# Nanobody design against a Methanobrevibacter helix-turn-helix regulator

The site on this helix-turn-helix transcriptional regulator from Methanobrevibacter posed a problem of mixed chemistry. Nonpolar side chains lay among acidic ones on a largely helical surface, so a binder had to cover the former without burying the latter unpaired.

Target sequence: MALEEKLYGNQFERNIVGSAIKSISNKWTFYILKDLFLGKKRFTQFQENRPNLDNKSLSRCLKSMENNNLIEKKINNHETEYFLTSKGMKLNKILYELIIFALDTHDGDFYTNEEIMFIKETYIDILNL

Starting nanobody (VHH): QVQLVETGGGLVQPGGSLRLSCTASGFAFGDYIMNWVRQAPGKGLEWLSGISKSGGGTSYADSVKGRFTISRDNAKNTLYLQMNSLQPDDTAVYFCARGATIIRGGNVVLFDYWGQGTQVTVSS

Here is the predicted structure of the unmutated complex.
């Protein structure tokens, strides 16, 4: 490996990792991804039970996800609907591992083994794993 | 055609027990997560419990935890709800519902089919 490559790292590798991080860096990205896997597709659906997700923040998140080719927008009967692209669908495993991390790091008394099994099996189904 | 038929409801005194059954037809029952929901008079739907495809994973709403037990028999295409220590507040129409739902933790997952329901009345 050339010294320059070792000092700066592989430019290809940094662009890949950096691009992946950038595409998911909005704090709402994984909330919206989860909603999309659950079949939600409209702007107002993404705001349900999220009082801190105002119109400006949601619009900015959706635009970022669209620019990173994670979602696409379609107009159906005068309504804007959002759908996962094939690239966006590939985030299913990352979302699952976030859920596993949360389950593994939570207080062991909060969930029974039966609940953990139910949650894991349900997310495997929802996320098409 | 998907069908879900609930049975086993009725009138019971406070502190009593009932066992509900839901017989499924028209689909591969063992391939679906199944749920119990209820609707009290003048109220919205309340999710009670869900059970994984194999029957090994279960989850319960706080309102019924410790009193109700969900189970399934995939060989008989039947879902069960054992209800103990019934209170007047448990009076409702009870439905079985097909589909994946994650309720504990605040998420809502859509049910695609449910039955006609069975009435449970808890009254002295």
């Amino acid at each position: 490996m050339a010294l320059e490559e070792k000092l700066y790292g592989n430019q290809f590798e940094r662009n890949i990792v950096g691009s992946a991080i950038k595409s998911i860096s909005n704090k709402w990205t994984f909330y919206i991804l989860k909603d999309l896997f659950l079949g939600k597709k409209r702007f107002t659906q993404f705001q349900e039970n999220r009082p801190n997700l105002d119109n400006k923040s949601l619009s900015r998140c959706l635009k970022s996800m669209e620019n990173n080719n994670l979602i696409e927008k379609k107009i159906n009967n005068h309504e804007t609907e959002y759908f996962l692209t094939s690239k966006g669908m590939k985030l299913n495993k990352i979302l699952y591992e976030l859920i596993i991390f949360a389950l593994d790091t939570h207080d062991g008394d909060f969930y029974t083994n039966e609940e953990i099994m139910f949650i894991k099996e349900t997310y495997i189904d929802i996320l098409n794993l | 055609q998907v069908q879900l038929v609930e049975t086993g409801g009725g009138l019971v005194q406070p502190g009593g027990s009932l066992r509900l059954s839901c017989t499924a037809s028209g689909f591969a029952f063992g391939d679906y997560i199944m749920n119990w929901v209820r609707q009290a008079p003048g109220k919205g739907l309340e999710w009670l419990s869900g059970i994984s495809k194999s029957g090994g994973g279960t989850s319960y709403a706080d309102s019924v935890k410790g009193r109700f037990t969900i189970s399934r028999d995939n060989a008989k295409n039947t879902l069960y709800l054992q209800m103990n220590s019934l209170q007047p507040d448990d009076t409702a129409v009870y439905f079985c519902a097909r589909g994946a739902t994650i309720i504990r933790g605040g998420n809502v997952v859509l049910f695609d089919y449910w039955g006609q329901g069975t009435q449970v009345t808890v009254s002295s």

All structures and effects described here came from computation, and none was measured experimentally. Residues are numbered sequentially along each chain, not by an antibody scheme.

At the start, the binder's Ile33 in CDR1 rested on target Phe118 and Thr122. CDR2 met target Glu121 through Ser52 and Lys53, Asp125 through Lys53, and Phe118 through Ser59, while the Thr58 backbone paired with that of target Glu114 and Glu115. In CDR3, Ile102 lay against target Thr122, and Arg104 reached target Phe110 and Glu115. Each mutant was built on and compared with the best design so far, called the reference.

## 1. S59E/T101L/I102L

S59E in CDR2, together with T101L/I102L in CDR3, was predicted to impair binding severely. In the reference, Ser59 contacted target Phe118, Ile102 contacted Thr122, and Thr101 grazed both. The mutant could not be placed reliably on the target. A new carboxylate near an acidic helix may have been unfavorable, but the three changes were not separated.

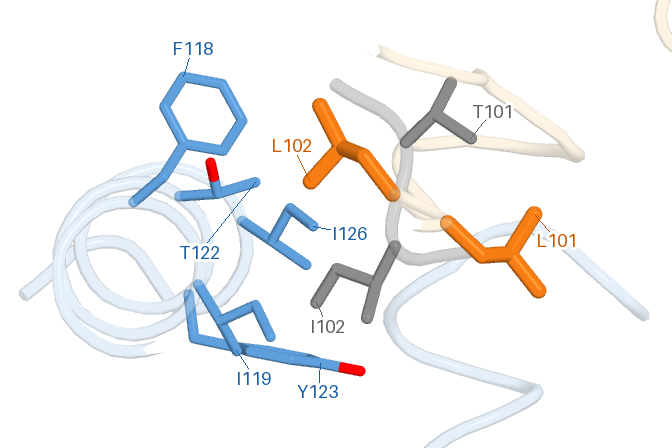
I102L and T101L near target Phe118, Thr122, Tyr123 and Ile126, with old side chains in gray, new ones in orange and target residues in blue. These views use one predicted model apiece and draw its polar contacts as dashes; some don't hold up in repeat predictions, and the text doesn't count them.

## 2. S52L/T58Y/R104W

S52L/T58Y/R104W, spanning CDR2 and CDR3, was predicted to impair binding greatly. Tryptophan could not reproduce the salt bridge from Arg104 to target Glu115. The other changes added bulk beside target Glu121 and at the backbone pairing with Glu114 and Glu115. No dependable model of the complex emerged to show which mattered.

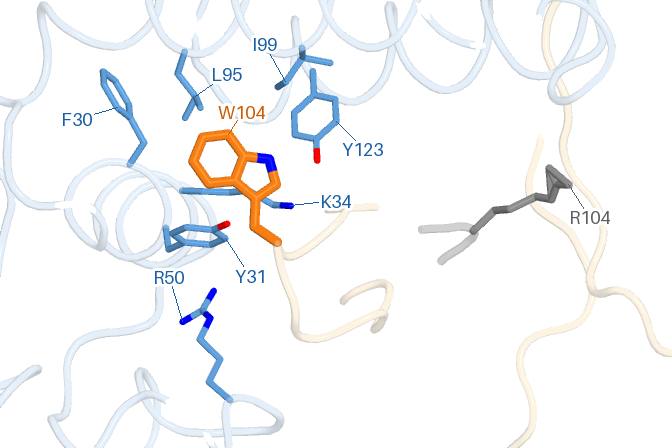
R104W overlaid on the reference pose, with target residues including Phe30, Tyr31, Lys34 and Tyr123.

## 3. G57L/I102L/V109I

A large impairment of binding was predicted for G57L/I102L/V109I. Gly57 in CDR2 had skimmed target Glu114, Met117 and Phe118. In CDR3, Ile102 had touched target Thr122, while Val109 lacked a regular partner. The mutant's placement was uncertain, so crowding by leucine at the former glycine was only one possible cause.

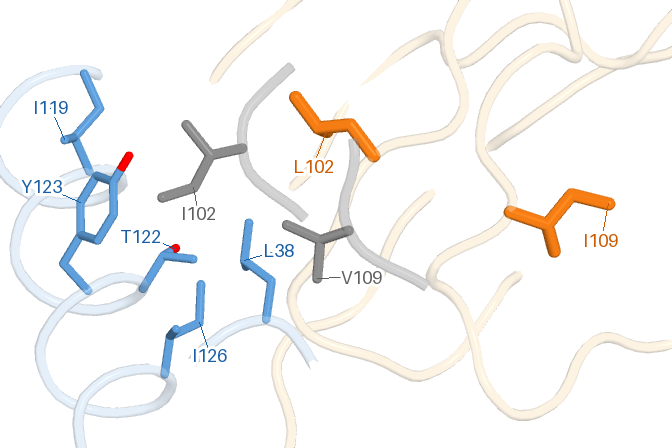
I102L and V109I overlaid on the reference pose, near target Leu38, Thr122, Tyr123 and Ile126.

## 4. S52K

The single CDR2 change S52K was predicted to impair binding severely. Serine had sat against target Glu121, and with lysine the nanobody found no well-defined position. Although a positive charge might seem to suit a neighboring glutamate, the result suggested that there was too little room for a long side chain.

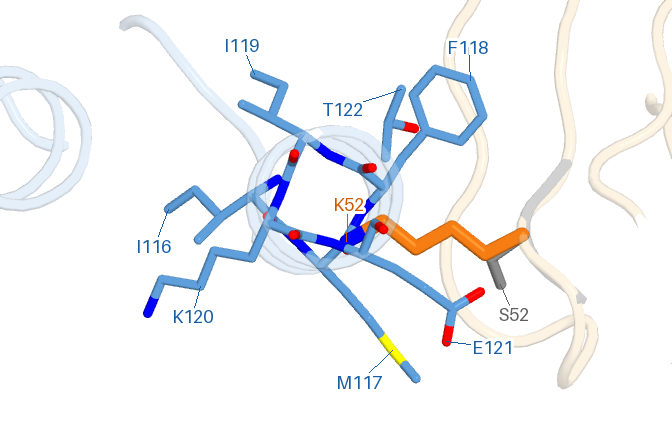
S52K overlaid on the reference pose, beside target Met117, Phe118, Lys120 and Glu121.

## 5. I33N

With I33N in CDR1, predicted binding was greatly impaired. Isoleucine had covered target Phe118 and Thr122, and no credible complex remained without it. Asparagine is only a little smaller but far more polar, so the likely cost was setting an amide that prefers water against an aromatic ring and a threonine methyl group.

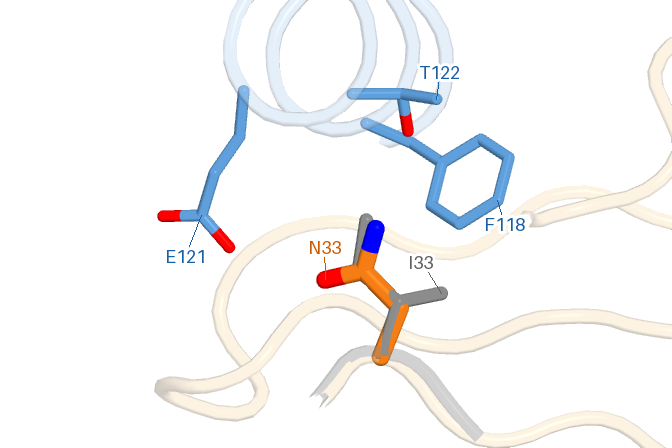
I33N overlaid on the reference pose, beside target Phe118, Glu121 and Thr122.

## 6. K53N/N107Q

K53N/N107Q was predicted to impair binding sharply, and its bound arrangement was unresolved. Lys53 in CDR2 had formed a salt bridge with target Asp125, lain along Glu121 and shared a backbone hydrogen bond with it. Asn107 in CDR3 had only brushed target Lys34. Losing the lysine's reach and charge was the likelier cause, though it was not tested alone.

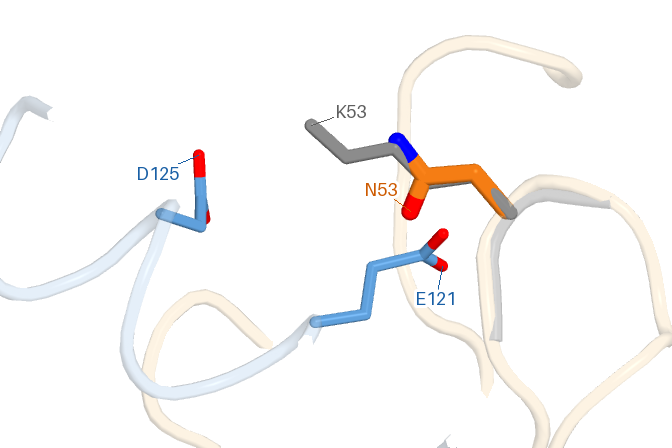
K53N overlaid on the reference pose, beside target Glu121 and Asp125.

## 7. T101A

T101A in CDR3 was predicted to improve binding, and this mutant became the reference. Threonine had made only glancing contact with target Phe118 and Thr122, whereas Ala101 formed a backbone hydrogen bond to Thr122. Elsewhere, binder Leu110 gained contact with target Leu38, and binder Arg104 stopped resting against target Phe110. The smaller side chain may have let the loop settle differently against the helix.

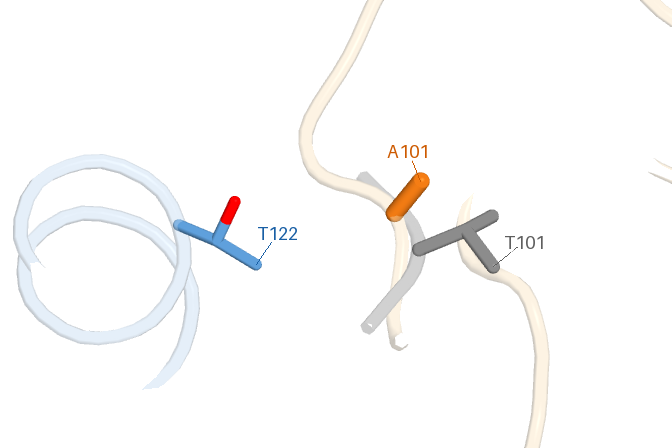
T101A beside target Thr122.

## 8. R104I/L110G

The CDR3 pair R104I/L110G was predicted to improve binding and was carried forward. Arg104 no longer held a consistent contact in the reference, while Ile104 lay against target Lys40. Gly110 gave up the leucine's contacts with target Leu38 and Ile126, and binder Gly105 gained a backbone hydrogen bond to target Glu48. Removing a positive charge near Lys40 or making the loop more flexible could have outweighed the lost packing, but neither change could be credited alone.

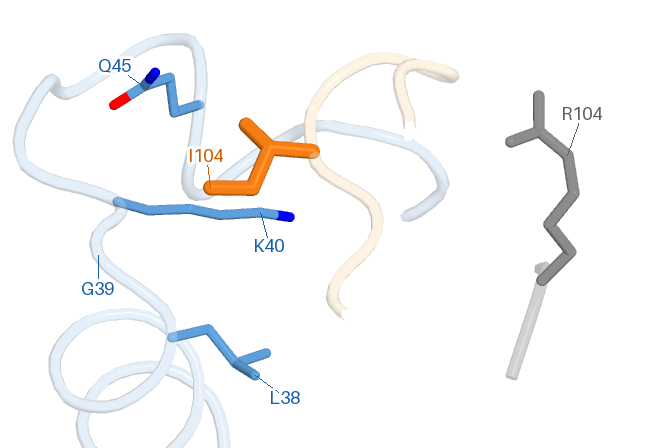
R104I with the previous binder overlaid on the new pose, near target Leu38, Gly39, Lys40 and Gln45.

## 9. I102L/I104Y/V108P

Improved binding was predicted for I102L/I104Y/V108P, all in CDR3, making this mutant the reference. Ile102 had by now been touching target Leu38 and Ile126, and leucine kept both while also reaching Lys34 and Tyr123. Tyr104 exchanged the contact with target Lys40 for a hydrogen bond to Asp35 and packing against Leu38 and Asn49. Position 108 had no lasting contact before or after. Binder Ala100 also settled onto target Thr122 and Ile126, while the bond from Gly105 to target Glu48 disappeared.

Leucine branches farther from the backbone than isoleucine, which may have suited this patch, and tyrosine offered a ring for packing with a hydroxyl for the aspartate. The individual contributions were not isolated. I102L had also appeared in mutants 1 and 3, a reminder that a poor combination need not condemn each of its parts.

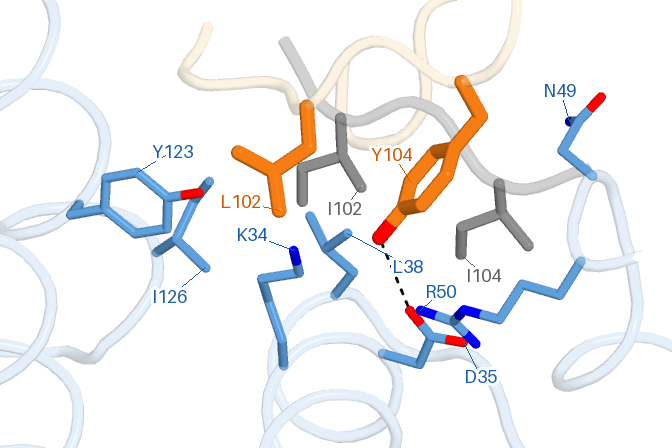
I104Y and I102L with the previous binder overlaid on the new pose, near target Lys34, Asp35, Leu38, Asn49, Tyr123 and Ile126.

## 10. L102F

On its own, L102F was predicted to impair binding. Phenylalanine retained target Leu38 but lost the leucine's contacts with Lys34, Tyr123 and Ile126. Binder Tyr104 also lost its hydrogen bond to target Asp35 and its contact with Leu38. The rigid ring probably fitted poorly and displaced the neighboring stretch of CDR3.

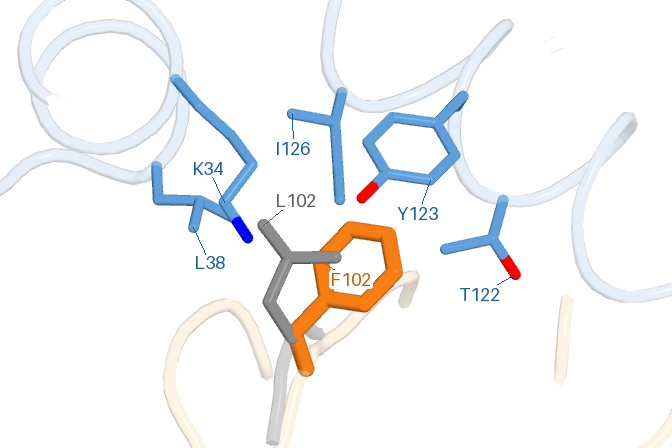
L102F among target Lys34, Leu38, Thr122, Tyr123 and Ile126.

## 11. S54Y/G56L

For S54Y/G56L in CDR2, the prediction was a severe impairment of binding. Both original residues had lightly touched target Met117, and Gly56 had also approached Glu114. Their larger replacements yielded no trustworthy complex. Crowding or a distorted turn was plausible, but such faint contacts did not explain the size of the loss.

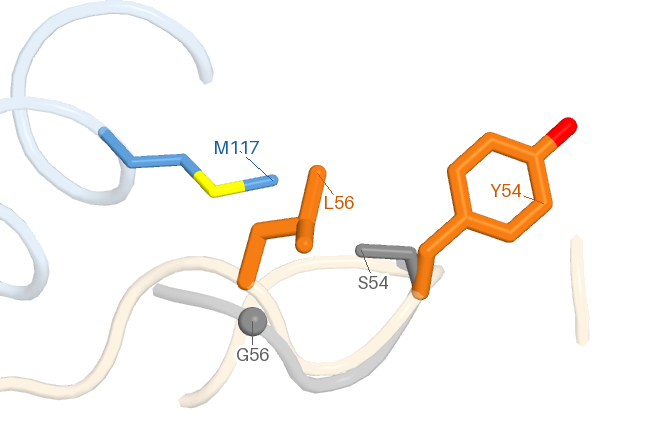
G56L and S54Y overlaid on the reference pose, beside target Met117.

## 12. I33M/S52R/G57D

I33M/S52R/G57D was predicted to impair binding greatly, leaving no clear bound orientation. Ile33 had rested on target Phe118, Glu121 and Thr122, with Ser52 and Gly57 skirting the same helix. Arginine at 52 may have repeated the difficulty seen with lysine, and aspartate at 57 would have brought a negative charge near target Glu114. Methionine could not be judged separately.

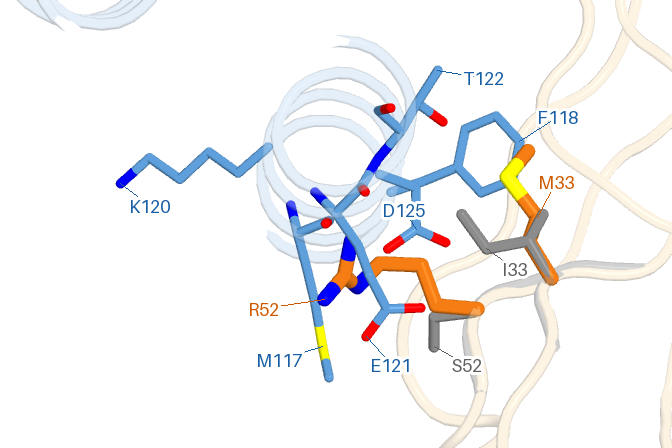
I33M and S52R overlaid on the reference pose, near target Met117, Phe118, Glu121 and Thr122.

## 13. I33L/I51L/T58Y

I33L/I51L/T58Y left predicted binding about the same and was not kept. Leu33 preserved the contacts with target Phe118, Glu121 and Thr122, and position 51 still only grazed Phe118. Tyr58 kept the backbone bond to target Glu114 and leaned against that residue, but lost the bond to Glu115. Binder Lys53 also lost its packing against target Glu121. The gains and losses may have offset each other.

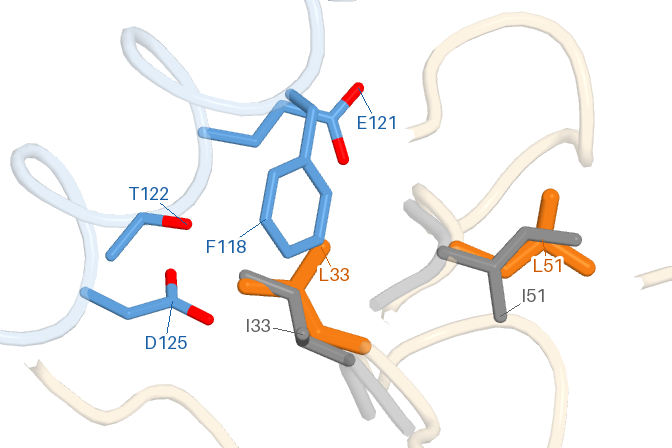
I33L and I51L near target Phe118, Glu121, Thr122 and Asp125.

## 14. L102D/G105W/G110M

The CDR3 changes L102D/G105W/G110M were predicted to impair binding severely. Leu102 had nestled among target Lys34, Leu38, Tyr123 and Ile126, while the glycines had made little or no contact. The mutant could not be positioned with confidence. A carboxylate in that largely nonpolar patch was a likely liability, though replacing both glycines could also have reshaped the loop.

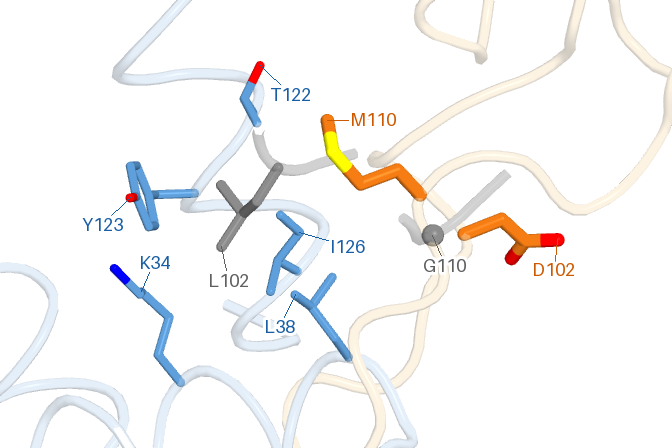
L102D and G110M overlaid on the reference pose, near target Lys34, Leu38, Tyr123 and Ile126.

## 15. G56A

G56A in CDR2 was predicted to leave binding essentially unchanged, so the reference kept its glycine. Alanine turned a marginal approach to target Glu114 and Met117 into a definite contact with Met117. There appeared to be room for a methyl group, but little to gain from it.

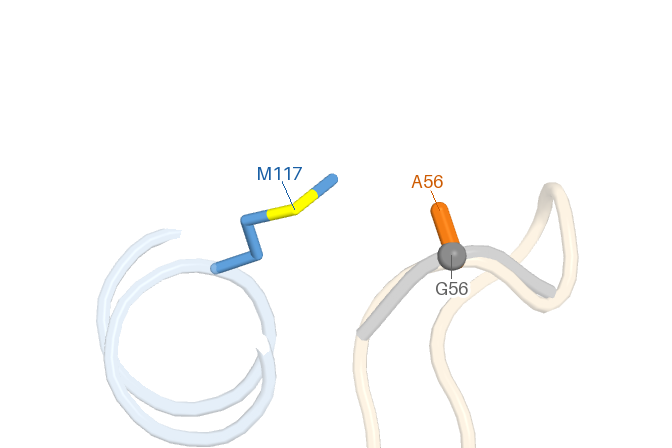
G56A beside target Met117.

## 16. I33K/G56F/L102W

Altering all three CDRs with I33K/G56F/L102W was predicted to impair binding greatly. Lysine put a charge where Ile33 had covered target Phe118, phenylalanine added bulk near Met117, and tryptophan replaced the leucine lying against Leu38 and Ile126. No reliable complex resulted. Each change resembled one in an earlier unfavorable mutant, so any could have contributed.

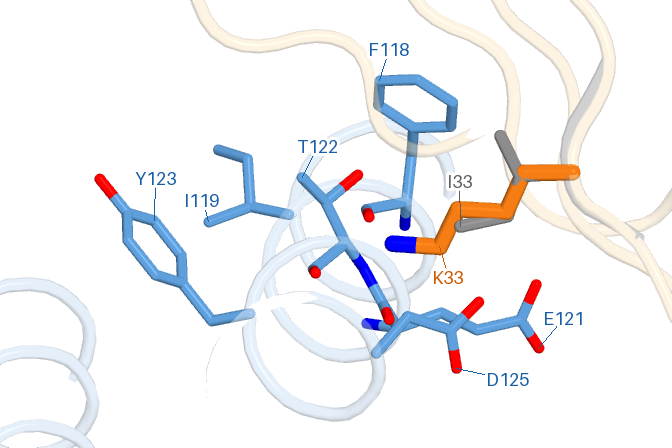
I33K overlaid on the reference pose, near target Phe118, Glu121, Thr122 and Asp125.

## 17. K53R/Y104R

K53R/Y104R was predicted to impair binding. Arg53 kept the lysine's interactions and added a salt bridge to target Glu121, against which binder Ser52 now rested. Arg104, however, lost the tyrosine's bond to target Asp35 and its packing with Leu38 and Asn49, merely brushing Leu38 and Gly39. Binder Leu102 also lost target Lys34 and Tyr123, and binder Ala100 lost target Ile126. This pattern pointed to Y104R as the cause, without isolating it.

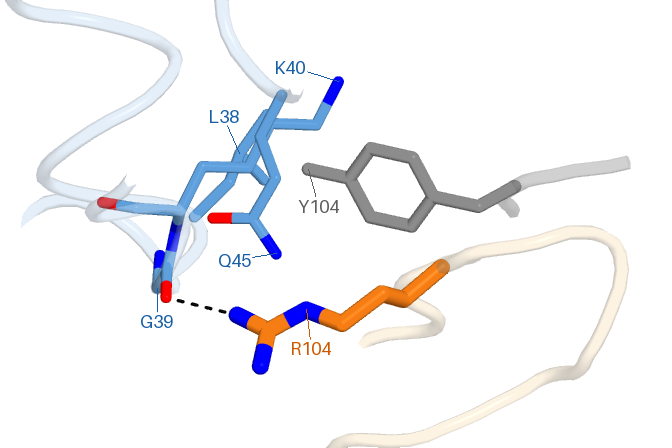
Y104R with the previous binder overlaid on the new pose, near target Leu38, Gly39, Lys40 and Gln45.

## 18. I33Y/T58F

Predicted binding was severely impaired by I33Y/T58F, which gave no convincing bound structure. Ile33 had fitted against target Phe118, Glu121 and Thr122, and Thr58 had paired with the backbone of Glu114 and Glu115. Because mutant 13 had tolerated an aromatic residue at 58, excess bulk at 33 was the more probable cause.

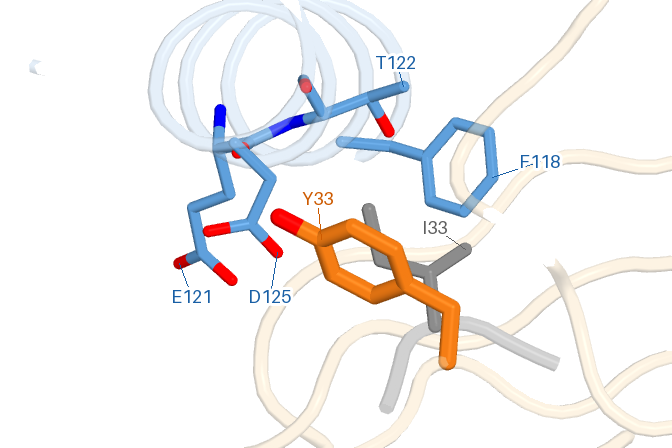
I33Y near target Phe118, Glu121, Thr122 and Asp125.

## The final design and what the target wants

The best design was mutant 9, which carried T101A/I102L/R104Y/V108P/L110G relative to the start, all in CDR3. It was predicted to bind far better than the starting nanobody, and its interface was modelled with moderate confidence.

Final sequence: QVQLVETGGGLVQPGGSLRLSCTASGFAFGDYIMNWVRQAPGKGLEWLSGISKSGGGTSYADSVKGRFTISRDNAKNTLYLQMNSLQPDDTAVYFCARGAALIYGGNPVGFDYWGQGTQVTVSS

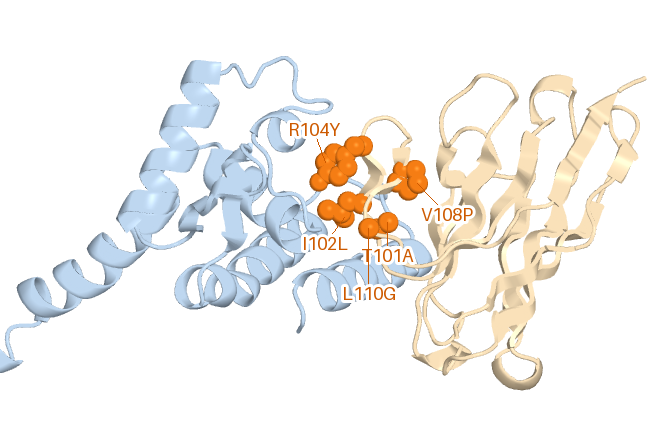
The whole final complex, with the target in pale blue, the binder in pale orange and side chains that differ from the start as orange spheres.

Along the target helix from Glu114 to Ile126, the predictions favored keeping CDR1 and CDR2 as they began. That meant a medium aliphatic residue at binder position 33 over target Phe118 and Thr122, a small residue at 52, and a long cation at 53 for target Glu121 and Asp125. Position 58 contributed mainly backbone hydrogen bonds. Binder Ser59 and framework Trp47 also covered target Phe118, and framework Lys65 formed a salt bridge with target Glu115.

In CDR3, the predictions favored alanine at 101, with its neighbor Ala100 against target Thr122 and Ile126. They favored leucine at 102 for the patch formed by target Lys34, Leu38, Tyr123 and Ile126, and tyrosine at 104 for target Asp35, Leu38 and Asn49. Binder Val109 lay against target Leu38 and Lys40, flanked by Pro108 and Gly110, whose separate value remained unknown.

The clearest things to avoid, each predicted to impair binding alone, were polar asparagine at 33, long lysine at 52 and aromatic phenylalanine at 102. Combined changes also cast doubt on tyrosine at 33, loss of the charge at 53, bulky residues at 54, 56 and 57, and arginine at 104. Overall, the predictions favored closely fitting aliphatic side chains bordered by well-placed polar partners over added bulk.